Notebook: a minibinder against an anti-sigma factor antagonist

The target is an anti-sigma factor antagonist from Streptomycetaceae, and the binder is a 69-residue minibinder.

Target sequence: MALSVSYGERYGWTVVQVAGEVDISGVSALRERLQRLVTEGCLRMVVDISRVDFCDSTGFAVLVATRRMLSSRGGRLRLVLPGPETHTRKILQLFGIQRIFEVHDSVDDALADLRAAVLGEPAPAAAAAGADAADAVPRPREGNKAVAD
Starting binder, the first incumbent: SSEVEELKRKFENGEISPKEAFKRLLRLIKEAENDPELLERVLDLLEEVGRYAEENGIPSSRGAFAFPV

Predicted starting complex, target first:
């Protein structure tokens, strides 16, 4: 299956969708596309590999290089993997991909906090802070008191 | 020297293939849990090996690291 790479912007992030086979015949094209996006000013990127049929070690190295390039510029990379019960996901997790990348189950999940902020909805990860988000985490009970607990 | 530095020397001297180097590097990623300095050195070498394989058209570990369909 030939490599397919497309991209667009959502909520201020660039979403790159990769499908097909990432092998020696296509890896240079993928590297070139991702690096060009970063040099043209992309600092916030979602890379969706949930539809990649095959990715060898050269493809993995491209993803690592892209994350490090973004990090060096103050940017961020979020990676969308195949579903959590797939064989591909299990192999990637065995290799510790979650230690290297911020991983998500879908593009919608990867952008949920941004969509909530743009639409004026509570962020999914901050649901517990609905009333007083500023003092929900380290602050204690009240007034000017800090949370020690 | 560390296991990563020894692996780097062997790879750069042609003593091990890109396939074998990737295999060892993936194991080291797992062992670098809670060791960010080791993880960074592992990722540096992983990028070097991947770029070498890409530049030289070497079929890398298709069977060993391929994502199944």
């Amino acid at each position: 299956m030939a490599l397919s790479v497309s991209y667009g912007e959502r909520y201020g992030w660039t979403v790159v969708q990769v499908a097909g086979e990432v092998d020696i015949s296509g890896v240079s094209a993928l590297r070139e596309r991702l690096q060009r996006l970063v040099t043209e000013g992309c600092l916030r990127m979602v890379v969706d590999i949930s539809r990649v049929d095959f990715c060898d070690s050269t493809g993995f190295a491209v993803l690592v290089a892209t994350r490090r390039m973004l990090s060096s510029r103050g940017g961020r990379l979020r990676l969308v993997l195949p579903g959590p019960e797939t064989h591909t996901r299990k192999i990637l997790q065995l290799f510790g991909i979650q230690r290297i990348f911020e991983v998500h189950d879908s593009v919608d999940d990867a952008l949920a906090d941004l969509r909530a902020a743009v639409l004026g909805e509570p962020a999914p990860a901050a649901a517990a802070a609905g009333a007083d988000a500023a003092d929900a985490v380290p602050r204690p009970r009240e007034g000017n008191k800090a949370v020690a607990d | 020297s560390s296991e990563v530095e020894e692996l780097k020397r062997k790879f750069e001297n042609g003593e091990i293939s890109p396939k074998e180097a990737f295999k060892r590097l993936l194991r080291l990623i797992k062992e670098a849990e809670n060791d960010p300095e080791l993880l960074e050195r592992v990722l540096d070498l992983l990028e070097e090996v991947g770029r070498y394989a890409e530049e030289n058209g070497i079929p890398s570990s298709r069977g060993a690291f391929a994502f199944p369909v």

Structures and outcomes alike are computed, not measured: each effect comes from comparing how a structure prediction model rates the interface before and after a change.

1. The first candidate carries E47I + S60L. In the incumbent, E47 sits on the binder's helix 3, lying against the target's V64 and A65 and forming a salt bridge with its R68. S60, in a loop, hydrogen-bonds to the target's D56. The pair is predicted to bind much more weakly, so the incumbent stays. The model no longer places this candidate with confidence, so no new contacts can be read. Both mutations swap a polar side chain for a greasy one, and the lost polar contacts may matter, but the two effects cannot be separated.

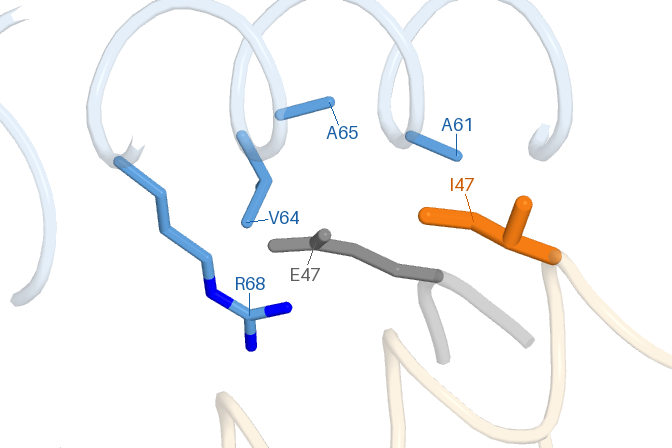
E47I on the binder, with the old side chain in gray, the new one in orange and the target's A61, V64, A65 and R68 in blue. Throughout, dashed lines are the polar contacts of just the one model drawn; the discussion ignores those that don't recur across predictions.

2. The next candidate has one mutation, I58M, in a binder loop. I58 only grazes the target's I24. Predicted binding is essentially unchanged, and the incumbent stays. M58 also just skims I24. Elsewhere, the binder's E40 gains a salt bridge with the target's R67, and E54 now lies against R31. The likely reason for the flat result is that one greasy side chain replaces another where there is little to touch.

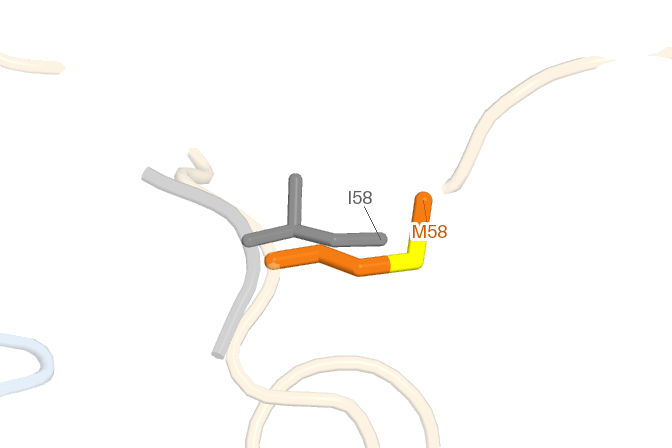
I58M in the binder loop, where no target residue is close enough to be drawn.

3. This candidate tests A53V on helix 3. The small A53 makes only slight contact with the target's I24 and T58. The modelled interaction gets stronger, and A53V is carried forward. V53 now rests firmly against T58, probably because its larger side chain reaches further. Away from the mutation, E40 gains a salt bridge with the target's R67, and R62 gains one with E21.

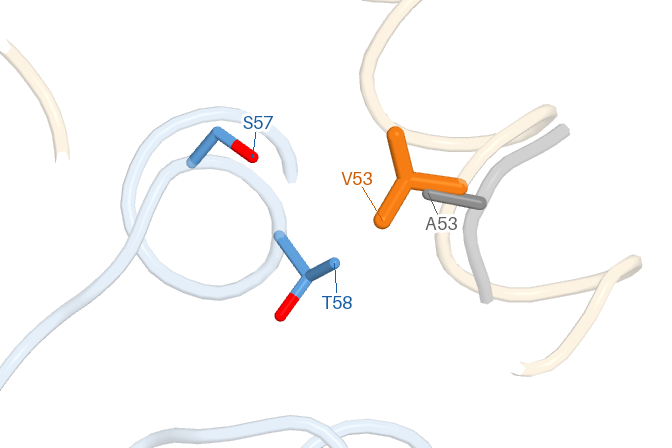
A53V on binder helix 3, beside the target's S57 and T58.

4. F22I changes helix 2. F22 packs against the target's S57 and F60. The mutation is expected to hurt badly, and it is not kept. The binder's placement becomes uncertain, leaving no contacts to compare. Isoleucine is also greasy, so the loss of the flat aromatic ring is the likelier problem.

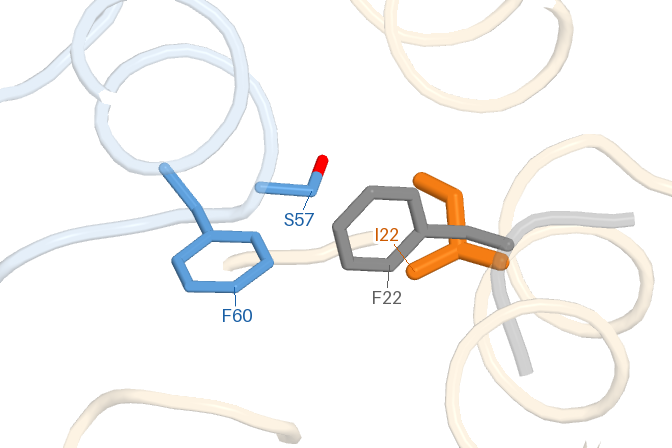
F22I on binder helix 2, near the target's S57 and F60.

5. The candidate here combines D44K + R62K. D44, on helix 3, forms a salt bridge with the target's R68; R62, in a loop, forms one with E21. Predicted binding is much weaker, and the incumbent holds. No reliable pose remains. D44K puts a positive charge where a negative one had faced R68, so repulsion is a plausible cause. R62K keeps its charge, though its share of the loss is not isolated.

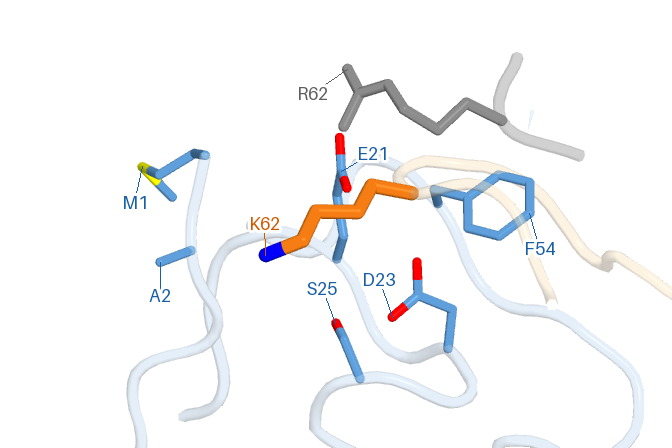
R62K laid onto the earlier design's pose, with the target's M1, A2, E21, D23, S25 and F54.

6. L46R + R62K comes next. L46 lies on helix 3 against the target's F60, A61 and V64, while R62 again pairs with E21. This candidate, too, is predicted to bind far more weakly and is dropped. The model gives no trustworthy placement. Arginine at 46 would bring a charge into greasy surroundings, a likely penalty, but R62K is present as well and could contribute.

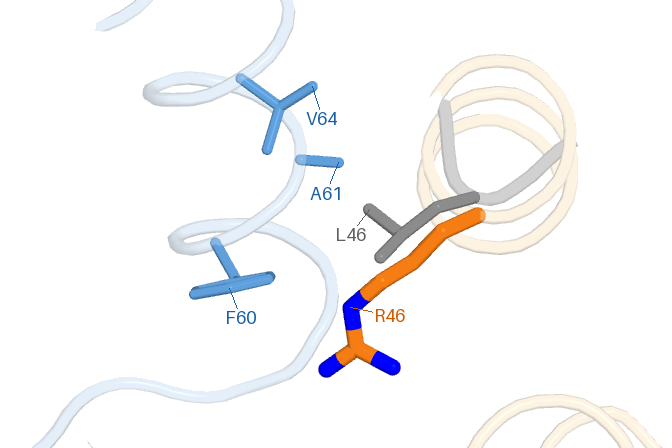
L46R laid onto the earlier design's pose, with the target's F60, A61 and V64.

7. Two aromatic residues change together in F22R + F67M. F22 touches the target's S57 and F60 from helix 2. F67, in the loop near the binder's end, packs against C55, D56, S57, F60 and F95. The modelled interaction gets much weaker, and neither mutation is kept. Again the pose is not dependable. Both rings are lost, and F22R adds a charge beside F60; the separate effect of F67M stays unknown.

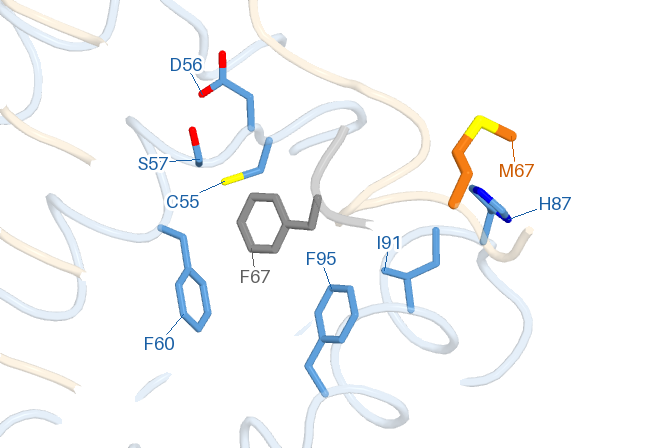
F67M laid onto the earlier design's pose, among the target's C55, D56, S57, F60, H87, I91 and F95.

8. F22L + L43W alters helices 2 and 3. F22 has the contacts just described, and L43 packs against the target's V64, R68 and I100. The combination is expected to hurt severely, so the incumbent remains. No contacts can be assigned with confidence. Leucine, like isoleucine, lacks an aromatic ring, which may account for much of the loss. Whether the bulkier W43 also hurts cannot be told.

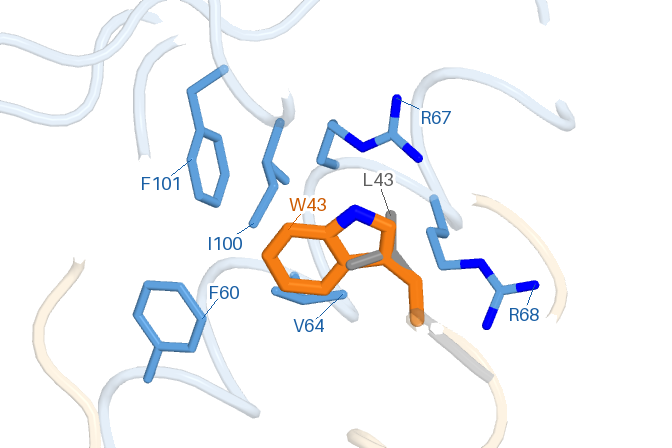
L43W laid onto the earlier design's pose, with the target's F60, V64, R67, R68, I100 and F101.

9. Both mutations in E40D + V53P fall on helix 3. E40 forms salt bridges with the target's R67 and R68, and V53 packs on T58. Predicted binding is weaker, and the pair is set aside. D40 keeps only the bridge to R68, and P53 merely brushes I24. The neighboring E54 loses its contacts with V27, S28 and R31. Proline commonly disrupts helices, which could explain the wider losses, though the shorter D40 may add to them.

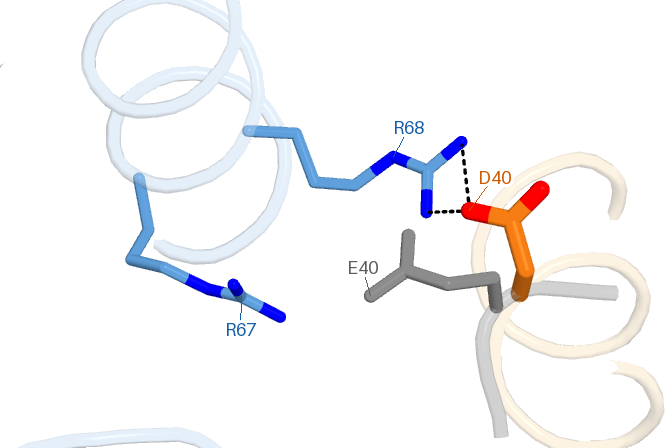
E40D on binder helix 3, facing the target's R67 and R68.

10. L26W + V69I is the next candidate. L26, on helix 2, packs on the target's F60 and F95; V69, at the very end of the chain, has no steady target contact. The pair is predicted to bind more tightly, and both mutations are carried forward. W26 keeps F60 and F95 and adds a hydrogen bond to S57, while I69 still has no steady contact. F22 now touches T58 and L39 reaches I100, but E54 loses I24 and F67 loses F60. Tryptophan's large aromatic side chain, which can also hydrogen-bond, is the likelier source of the gain, though the mutations were not tested apart.

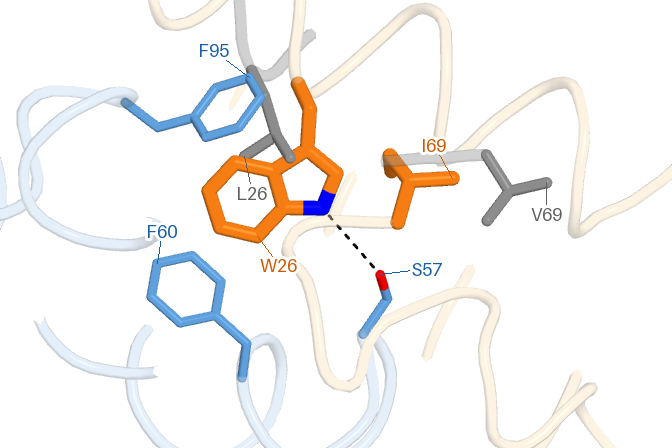
L26W and V69I on the binder, with the target's S57, F60 and F95.

11. L43E + E54P changes two more helix 3 positions. L43 packs on the target's V64 and I100. E54 lies against V27, S28 and R31, with a hydrogen bond to S28 and a salt bridge to R31. Predicted binding is much weaker, and the incumbent stays. The model loses confidence in the pose. A charge beside V64 and I100 and a proline within a helix are both plausible causes, and nothing here separates them.

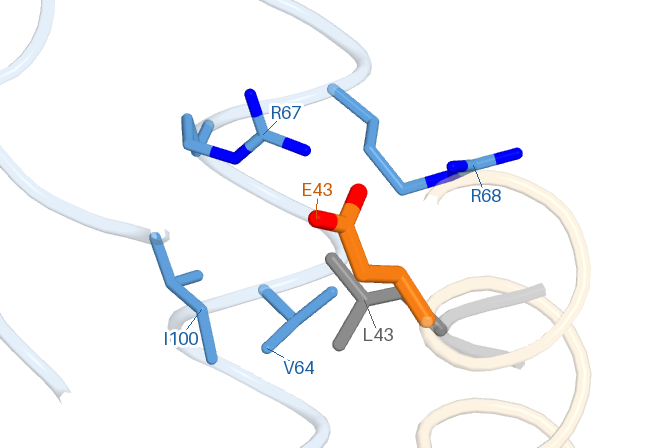
L43E laid onto the earlier design's pose, with the target's V64, R67, R68 and I100.

12. V53A + E54M returns to neighboring sites. V53 packs on the target's T58, and E54 has the contacts given above. The modelled interaction neither gains nor loses appreciably, so the incumbent is retained. A53 makes only light contact with I24 and T58. M54 gives up the salt bridge and hydrogen bond but still packs on V27 and R31, and adds V62. This greasy contact may make up for the lost polar ones. W26 also packs on S57, while L39 lets go of I100.

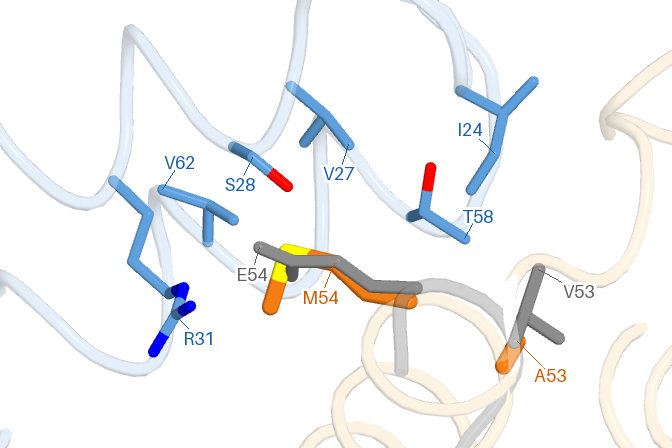
V53A and E54M on binder helix 3, with the target's I24, V27, S28, R31, T58 and V62.

13. N13R + F65L pairs a helix 1 mutation with a loop mutation. N13 has no steady target contact, and F65 lies only loosely near the target's C55, D56 and S57. This candidate is predicted to bind more tightly and becomes the incumbent with both mutations. L65 packs on F95, a greasy match that may help, while R13 remains without steady contact. I69 gains a backbone-to-backbone hydrogen bond with D53. In exchange, contacts from F22 to T58, K30 to F95 and L39 to I100 disappear. The gain cannot be assigned to either mutation.

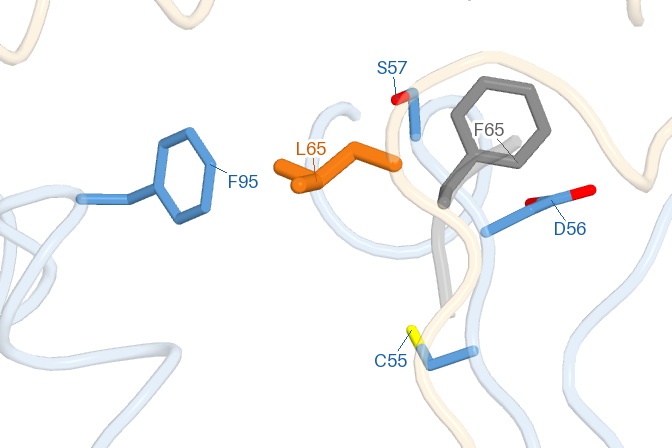
F65L in the binder loop, near the target's C55, D56, S57 and F95.

14. E47Y is tested alone. E47 packs on the target's V64 and A65 and forms a salt bridge with R68. The mutation is expected to hurt badly, and the incumbent stays. Y47 touches A61 and A65 but loses V64 and the salt bridge. I29's backbone hydrogen bond to R99 and E54's packing on S28 also go, despite new contacts from L46 to F60 and V53 to T58. Tyrosine's bulk may fit poorly here.

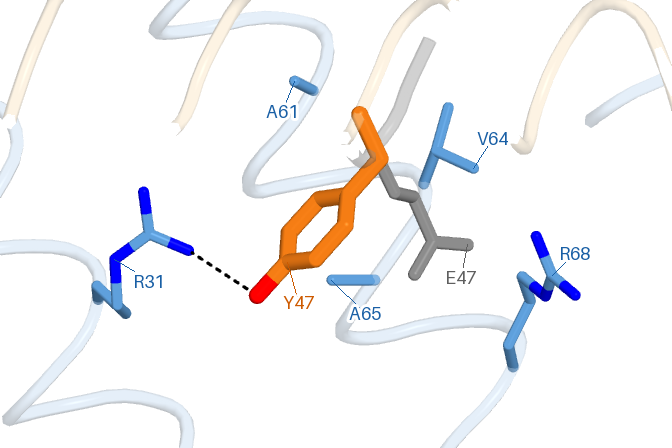
E47Y on binder helix 3, with the target's R31, A61, V64, A65 and R68.

15. The same position changes again in E47V + G57L. E47 has the contacts listed in the previous trial, and G57, in a loop, barely meets the target's I24. The modelled interaction gets stronger, and both mutations are carried forward. V47 still packs on V64 and A65 without the salt bridge, and L57 remains at the edge of I24. K30 regains F95, L39 regains I100 and L46 touches F60. I29 loses I100, and the backbone hydrogen bonds from P68 to T88 and I69 to D53 are lost. A compact greasy side chain plausibly suits V64 and A65, but G57L may share the credit.

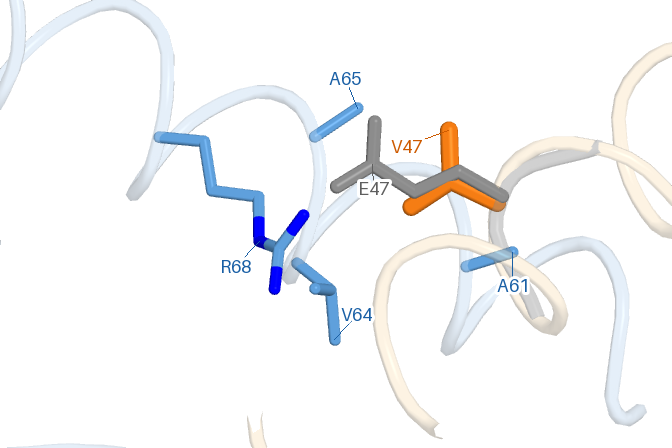
E47V on binder helix 3, with the target's A61, V64, A65 and R68.

16. I29L is a small change on helix 2. I29 makes a backbone hydrogen bond to the target's R99. Predicted binding is weaker, and the mutation is not kept. L29 retains that hydrogen bond and even packs on I100, so the contacts do not explain the loss.

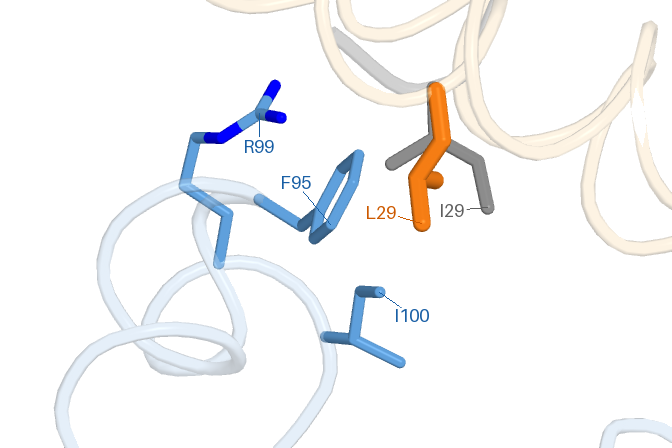
I29L on binder helix 2, with the target's F95, R99 and I100.

17. I29L + R51L adds a helix 3 mutation to the previous one. I29 has its backbone hydrogen bond to R99, and R51 sits near the target's R31, like charge facing like. The pair is predicted to bind much more weakly, and the incumbent stands. L29 packs on I100 but loses the hydrogen bond; L51 only skims R31. The drop is larger than with I29L alone, so R51L appears to add harm in this setting. Removing the like charges might have been expected to help, and the contacts do not show why it fails to.

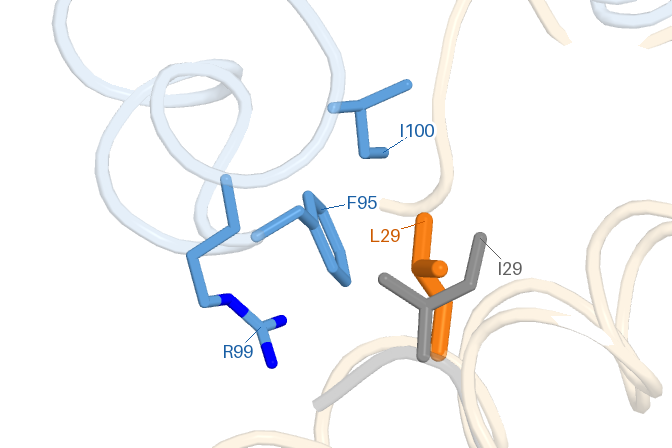
I29L from the I29L + R51L candidate, with the target's F95, R99 and I100.

The overall best is the candidate from trial 15, which carries A53V, L26W, V69I, N13R, F65L, E47V and G57L. It is predicted to bind far more tightly than the starting design.

Final binder: SSEVEELKRKFERGEISPKEAFKRLWRLIKEAENDPELLERVLDLLVEVGRYVEENLIPSSRGALAFPI

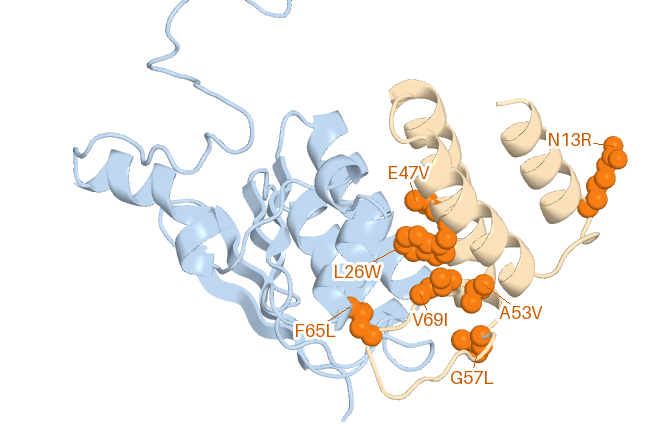
The whole final complex, with the target in pale blue, the binder in pale orange and the side chains that differ from the start as orange spheres.

What this target wants from a binder, as far as the predictions go, is a greasy, partly aromatic face edged with well-placed negative charge. On helix 2, they favor phenylalanine at 22, against S57 and T58: isoleucine alone fares far worse, and leucine and arginine fail in combinations. Tryptophan at 26 looks favorable against F60, F95 and S57, although it arrived with V69I. Isoleucine at 29 is preferred to leucine, for reasons the contacts leave open.

On helix 3, L43 and L46 supply greasy contacts to V64, I100, F60 and A61, and the paired tests give no support for placing a charge there. Position 47 seems to favor compact valine over tyrosine; isoleucine failed only alongside S60L, so it is not ruled out. E40 and D44 face R67 and R68, where negative charge makes sense and added positive charge is a risk. Valine at 53 helps when tested alone, yet alanine there costs little when E54M comes with it. That same pair suggests that 54 can be either glutamate or methionine.

In the closing loop, leucine at 65 may help by meeting F95, and F67 offers an aromatic contact to F60 and L92, though its own importance is untested. The predictions favor avoiding proline at 53 and 54, with the caution that both were tried only in pairs.